The target was a lipid/polyisoprenoid-binding YceI-like domain-containing protein.

Target sequence: MTALPNGLTPGTWNIDPNHSEFTFTARHAGVSKVRGNFETIAGTVQVGETLEDSSVTAEAVVDSINTRNAQRDQHLKTSDFFAADQHPKLTFTSTGIKAESGDEFALEGDLTMRGVTKRVTFDSEFNGVATDPNGNQVAGLSAEATVDRKEFGMEFSAVLGGGELLVSDKIKIALDLELTKA

Starting minibinder: GLEPVFSLEEFKEWFPEVELETVDELFDFIKENFDIEIVEETDEYIDYVVKGVDYGNDVWMRFDKETEIFYSYN

Structure prediction before any mutation:
Amino acid sequence: MTALPNGLTPGTWNIDPNHSEFTFTARHAGVSKVRGNFETIAGTVQVGETLEDSSVTAEAVVDSINTRNAQRDQHLKTSDFFAADQHPKLTFTSTGIKAESGDEFALEGDLTMRGVTKRVTFDSEFNGVATDPNGNQVAGLSAEATVDRKEFGMEFSAVLGGGELLVSDKIKIALDLELTKA
Amino acid sequence: GLEPVFSLEEFKEWFPEVELETVDELFDFIKENFDIEIVEETDEYIDYVVKGVDYGNDVWMRFDKETEIFYSYN
Repeated sequence: MTALPNGLTPGTWNIDPNHSEFTFTARHAGVSKVRGNFETIAGTVQVGETLEDSSVTAEAVVDSINTRNAQRDQHLKTSDFFAADQHPKLTFTSTGIKAESGDEFALEGDLTMRGVTKRVTFDSEFNGVATDPNGNQVAGLSAEATVDRKEFGMEFSAVLGGGELLVSDKIKIALDLELTKA
Repeated sequence: GLEPVFSLEEFKEWFPEVELETVDELFDFIKENFDIEIVEETDEYIDYVVKGVDYGNDVWMRFDKETEIFYSYN
């Protein structure tokens, strides 16, 4: 049983989509990083009496994907990757929280992507609570995980002869959240 | 400007299925799997272009011979 970080109080804390990011990174072998975010996101953190009694839900709208390249964005929405027509949302539902050192913790849960659900653990950190100029409480939370896209059915492989899409199996998912208390 | 993209060790971390041990082997891998054009080679760097890999667009690169870091031009 771990006491709540200083300033974090029990109740419902909502993700502020205007000050939060849900990002991903993959590598294109020999040439570049592919980095993007989902612009339409939502979620809640139910803060309990202890850290371990707390829970997180989050979602992102696949059609809101933005890699700053319209052709890539369109391709990522096809069945080669996210298959947005059939699977319009990514979702995460926590199953456990384990305190580590300081303000670090493991956030375990079910990530559903492309209709496939896998248990994933995010390496997470509580970044503090502040009071904004209007008197509202704002909490910061960051989390990251590395997953294998092929476990979610994203099996698109590089085009032979051109090497155009020799994309890493590994993708890094990152959450940089600002939470406001309901 | 120039943005660092990877080193040999970073490449090996992200693509462990590609077995290589040296920067020369990494460059050979790139030449074998991509259509590249060497633009300029000096004692300090190699500037090259990877043709058509960004949805039909070319990606301009520099390999720094001293640091052994691969950069992209943005």

All structures here, and every gain, loss or lack of change, were computed rather than measured.

The first design put p.Trp14Gln + p.Phe15Lys + p.Tyr48Leu + p.Tyr55Arg into the starting binder, the initial reference, and the modelled interaction got far weaker. No reliable pose emerged. Binder Trp14 and Phe15 had packed around target Arg27 and Ser168, and binder Tyr55 against target Gln71, Arg72 and His75, so losing three contacting rings together probably removed too much packing.

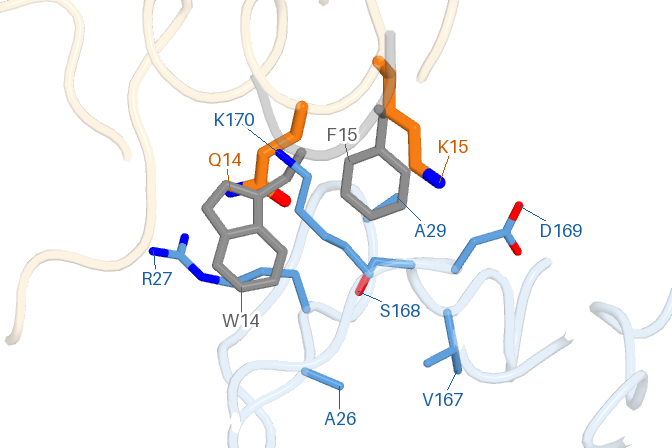
Substitutions p.Trp14Gln + p.Phe15Lys overlaid on the earlier pose near target Arg27, Ala29, Ser168 and Lys170, with old side chains gray, new ones orange and target residues blue. These views use one predicted model apiece and draw its polar contacts as dashes; the text follows the consensus of the predictions, so the two can differ.

With p.Phe6Asp + p.Val53Ala + p.Asp54Glu, the predicted interaction strengthened, and this became the reference. Binder Phe6 had rested on target Gly30, whereas Asp6 hydrogen-bonded to that backbone and formed a salt bridge with target Arg27. Binder Glu54 kept the loop's salt bridge to target Arg72 and, presumably through its longer reach, added hydrogen bonds to target His28 and Ser32. These gains may have outweighed the lighter packing of binder Ala53.

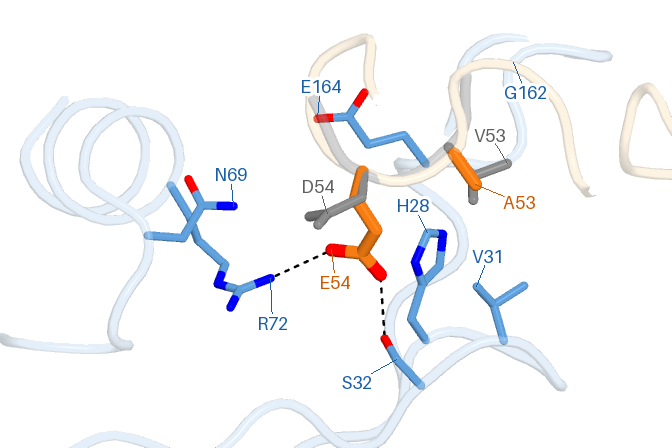
Substitutions p.Val53Ala + p.Asp54Glu near target His28, Val31, Ser32 and Arg72.

Next, p.Phe11Gln + p.Val50Ala + p.Glu54Leu weakened the modelled interaction sharply, leaving the binder's placement uncertain. Leucine could not supply the hydrogen bonds or salt bridge of binder Glu54, and glutamine was probably a poor replacement for binder Phe11 against the methyl group of target Ala29.

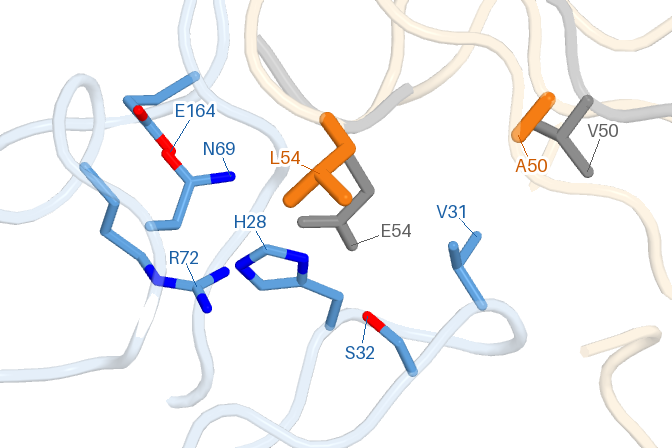
Substitutions p.Val50Ala + p.Glu54Leu near target His28, Val31, Ser32 and Arg72.

The combination p.Pro4Glu + p.Trp14Lys + p.Phe34Leu gave a much weaker predicted interaction and no dependable pose. Trp14, in the binder's first helix, had spanned target Ala26, Arg27, Ser168, Lys170 and Lys172, a basic patch that might repel lysine. Shrinking binder Phe34 may also have cost packing around target His28 and Val31.

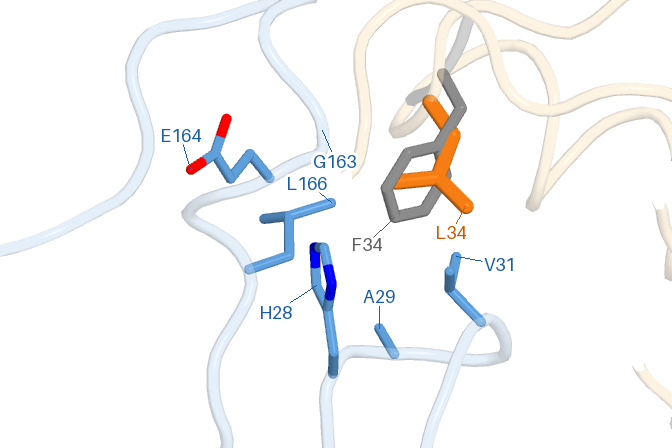
Substitution p.Phe34Leu overlaid on the earlier pose near target His28, Val31, Gly163 and Leu166.

For p.Asp6Leu + p.Phe15Val + p.Phe34Met + p.Tyr55Glu, the computed interaction was far weaker. The complex could not be modelled with confidence. The binder had given up a salt-bridge partner for target Arg27 and three aromatic loop residues, any of which could have mattered.

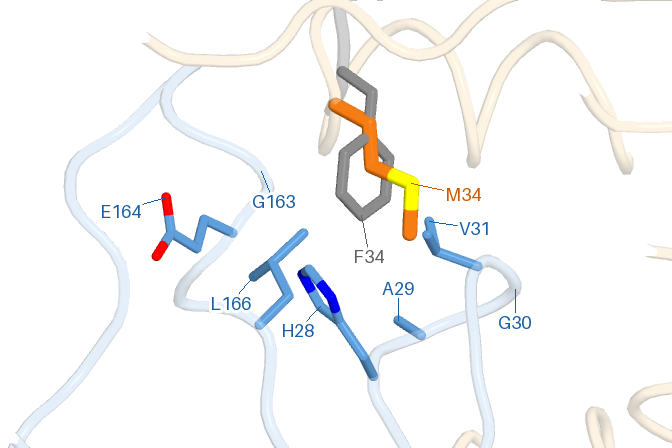
Substitution p.Phe34Met overlaid on the earlier pose near target His28, Val31, Gly163 and Leu166.

Introducing p.Pro4Glu + p.Val5Leu + p.Val39Glu + p.Met61Gln made the modelled interaction stronger, and all four substitutions were carried forward. Glu4, in the binder's first strand, made a backbone hydrogen bond to target Lys33, plausibly helped by the amide hydrogen that proline lacks. Binder Gln61 exchanged methionine's packing on target Val31 for hydrogen bonds to the backbone of target Gly30 and Val31.

Binder Leu5 still packed on target Val31 and Ser32 but lost a backbone hydrogen bond to target Arg27, while binder position 39 made no lasting contact. Elsewhere, binder Glu13 gained a salt bridge to target Lys170.

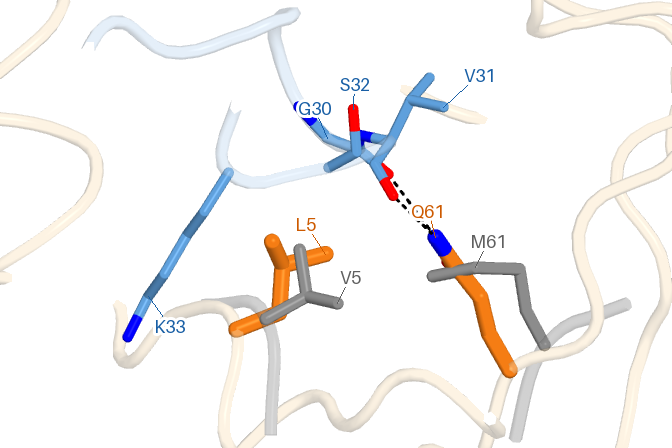
Substitutions p.Val5Leu + p.Met61Gln near target Gly30, Val31, Ser32 and Lys33.

After p.Glu10Asp + p.Val18Gln + p.Ile30Lys, the predicted interaction was essentially unchanged, so the reference stayed. The shorter binder Asp10 lost its salt bridge to target Arg27, while binder Lys30 kept the packing on target Gly30 and added a hydrogen bond to its backbone. These effects may have cancelled. Binder position 18 had no stable contact either way.

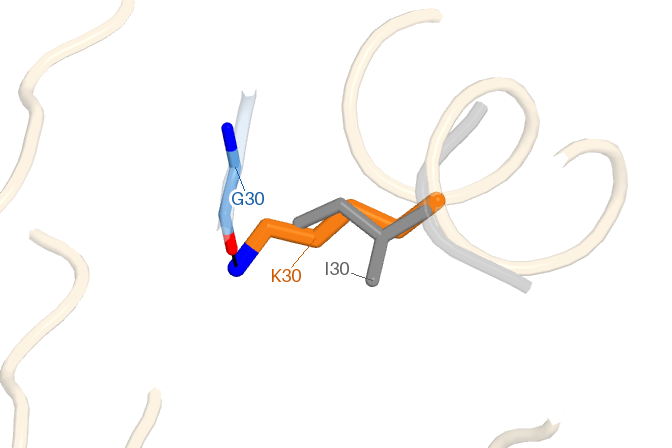
Substitution p.Ile30Lys beside target Gly30.

The design with p.Phe29Leu + p.Val59Ala + p.Gln61Asp had a much weaker modelled interaction. All three side chains became shorter and apparently lost reach. Binder Leu29 retained target Leu166 but lost target Ala29, binder Ala59 only grazed target Val31, and binder Asp61 lacked glutamine's hydrogen bonds to the target backbone.

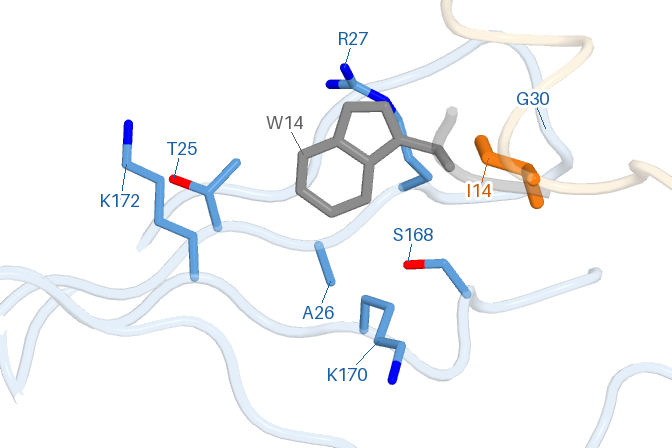
Substitution p.Trp14Ile near target Thr25, Ala26, Arg27, Ser168, Lys170 and Lys172.

Those three shortenings were actually tested just after p.Asp6Leu + p.Trp14Ile + p.Phe34Leu, which also weakened the predicted interaction greatly against the same reference. No trustworthy pose remained. Binder Leu6 could not pair with target Arg27, and isoleucine probably could not cover the broad target surface under binder Trp14.

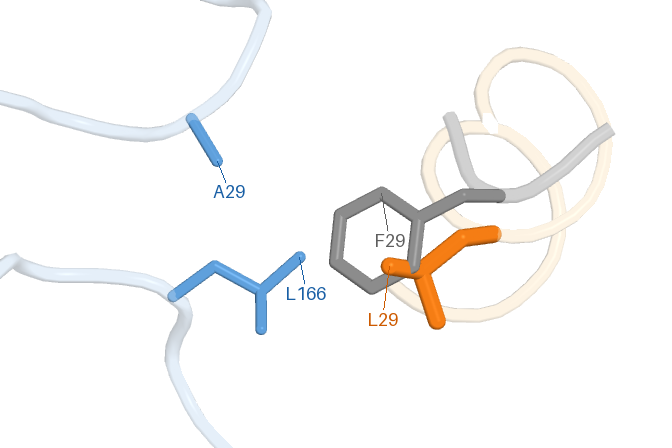
Substitution p.Phe29Leu near target Ala29 and Leu166.

With p.Leu5Lys + p.Asn33Leu + p.Tyr55Ser, the computed interaction became far weaker, and the pose was unresolved. Serine was probably too small to replace binder Tyr55 against the target helix carrying Gln71, Arg72 and His75. Binder Lys5 also put a charge where leucine had met target Val31, whereas binder Asn33 had no steady contact to lose.

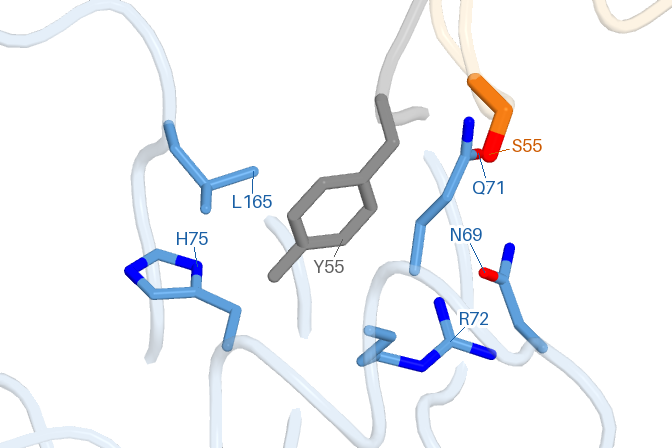
Substitution p.Tyr55Ser overlaid on the earlier pose near target Gln71, Arg72, His75 and Leu165.

Combining p.Glu4Trp + p.Leu5Tyr + p.Phe34Leu + p.Ala53Met substantially weakened the modelled interaction. Binder Trp4 lay against target Lys33 without the backbone hydrogen bond, and binder positions 5, 34 and 53 all lost their packing on target Val31. Binder Met53 instead met target His28 and Ser32, while binder Glu54 lost its hydrogen bond to that histidine. The added bulk may have disturbed the fit.

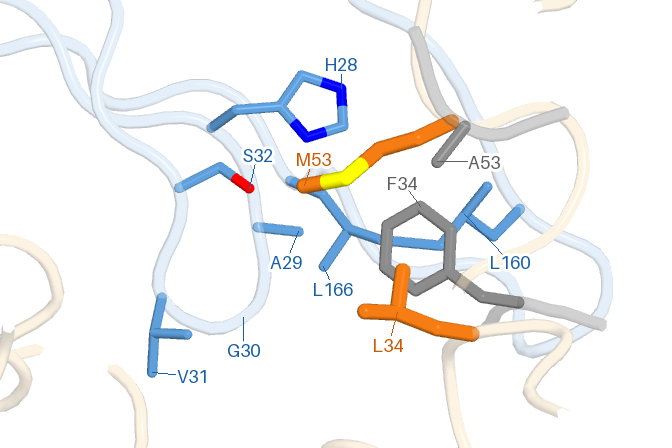
Substitutions p.Phe34Leu + p.Ala53Met near target His28, Val31, Ser32 and Leu166.

Then came p.Glu3Ile + p.Glu4Gln + p.Ile30Ala + p.Tyr55Phe, with a far weaker predicted interaction and no reliable placement. Binder Glu3 had formed a salt bridge with target Arg35, and binder Ile30 had covered target Gly30. Binder Phe55 kept a ring but lacked the hydroxyl that presumably bonded to target His75, although that loss was not tested alone.

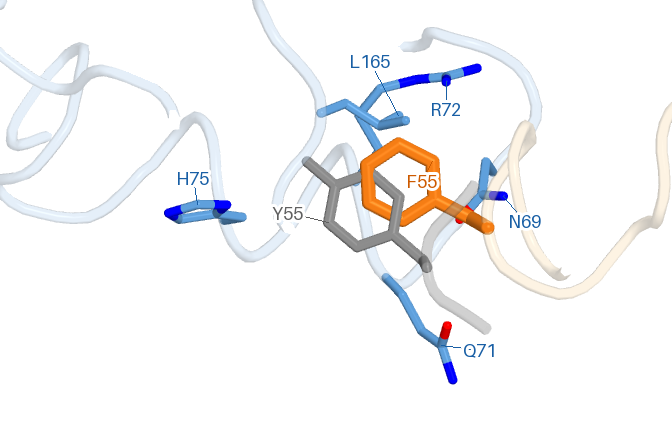
Substitution p.Tyr55Phe near target Gln71, Arg72 and His75.

With p.Glu10Asp + p.Ile30Lys + p.Val50Leu + p.Ser72Val, the modelled interaction grew stronger, giving a new reference. Binder Asp10 again lost target Arg27, and binder Lys30 again bonded to the backbone of target Gly30. Because that pair had appeared in a neutral design, the gain more likely came from the other substitutions. Leu50, in the binder's third strand, newly packed against target Val31, whereas binder position 72 only brushed it before and after. Leucine was thus the likelier contributor, though it was not isolated.

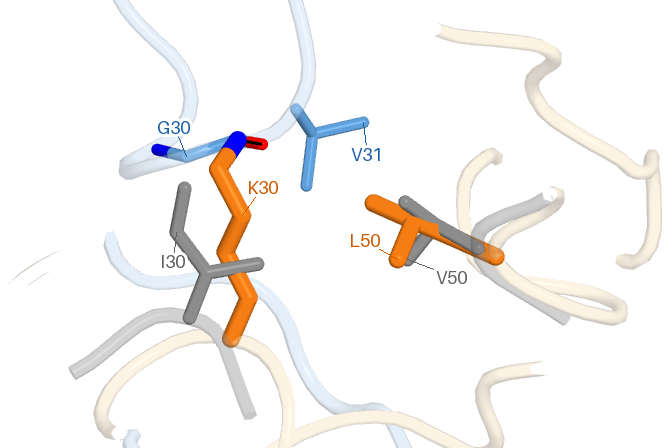
Substitutions p.Ile30Lys + p.Val50Leu near target Gly30 and Val31.

Adding p.Glu4Tyr + p.Glu17Ile + p.Glu32Leu + p.Gln61Glu left the predicted interaction much weaker, without a dependable pose. Binder Glu61, like the earlier aspartate, lacked an amide to donate hydrogen bonds to the backbone of target Gly30 and Val31. That offered one explanation, though the other substitutions could have contributed.

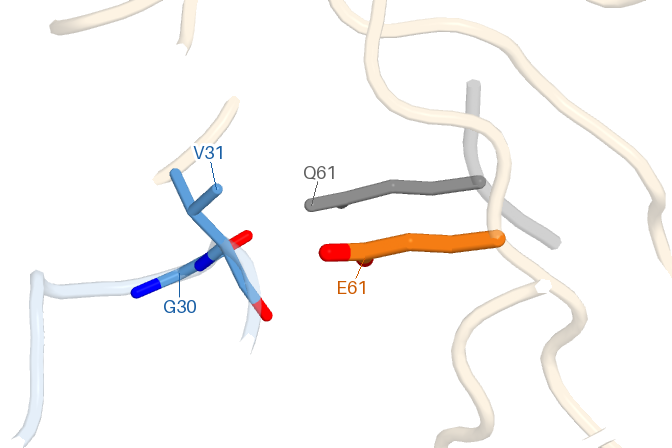
Substitution p.Gln61Glu near target Gly30 and Val31.

Under p.Glu17Arg + p.Leu50Lys + p.Tyr55Leu, the modelled interaction weakened drastically, and the binder could not be placed reliably. Replacing binder Glu17 removed a like charge near target Asp169. Any benefit was probably outweighed by putting lysine beside target Val31 and losing the tyrosine that had bonded to target His75.

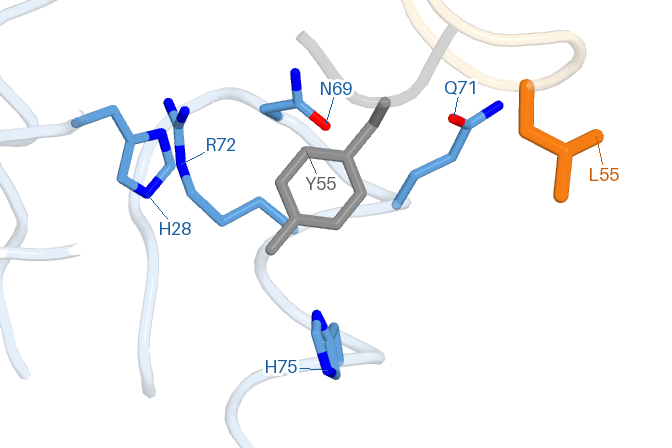
Substitution p.Tyr55Leu overlaid on the earlier pose near target Gln71, Arg72 and His75.

The best design overall was the one that added p.Glu10Asp + p.Ile30Lys + p.Val50Leu + p.Ser72Val to the two earlier retained sets. Its predicted interaction was far stronger than that of the starting binder, and its interface was modelled with confidence.

Final minibinder: GLEELDSLEDFKEWFPEVELETVDELFDFKKENFDIEIEEETDEYIDYVLKGAEYGNDVWQRFDKETEIFYVYN

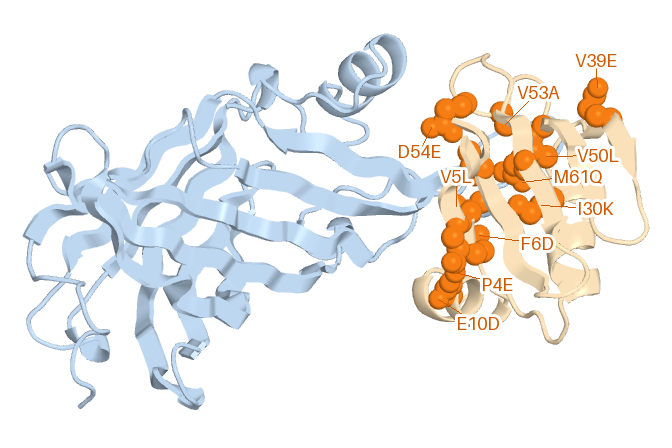
The final complex, with the target pale blue, the binder pale orange and side chains differing from the start as orange spheres.

The predictions favored a binder that surrounded target Val31 with nonpolar side chains, here Leu5, Phe34, Leu50, Ala53 and Val59. They also favored hydrogen bonds along that stretch, from binder Lys30 and Gln61 to the target backbone and from the backbone of binder Glu4 to target Lys33. Binder aromatics covered the neighboring surface: Trp14 and Phe15 around target Arg27 and Ser168, Phe11 and Phe29 on target Ala29, and Tyr55 against target His75. Glutamates at binder positions 3, 13 and 54 paired with target Arg35, Lys170 and Arg72, respectively.

The predictions disfavored designs that replaced binder Trp14, Phe15, Phe34 or Tyr55, made binder position 61 acidic, removed the acid at binder position 54, or put lysine at binder positions 5 or 50. Since substitutions always came in groups, each of these preferences remained an inference.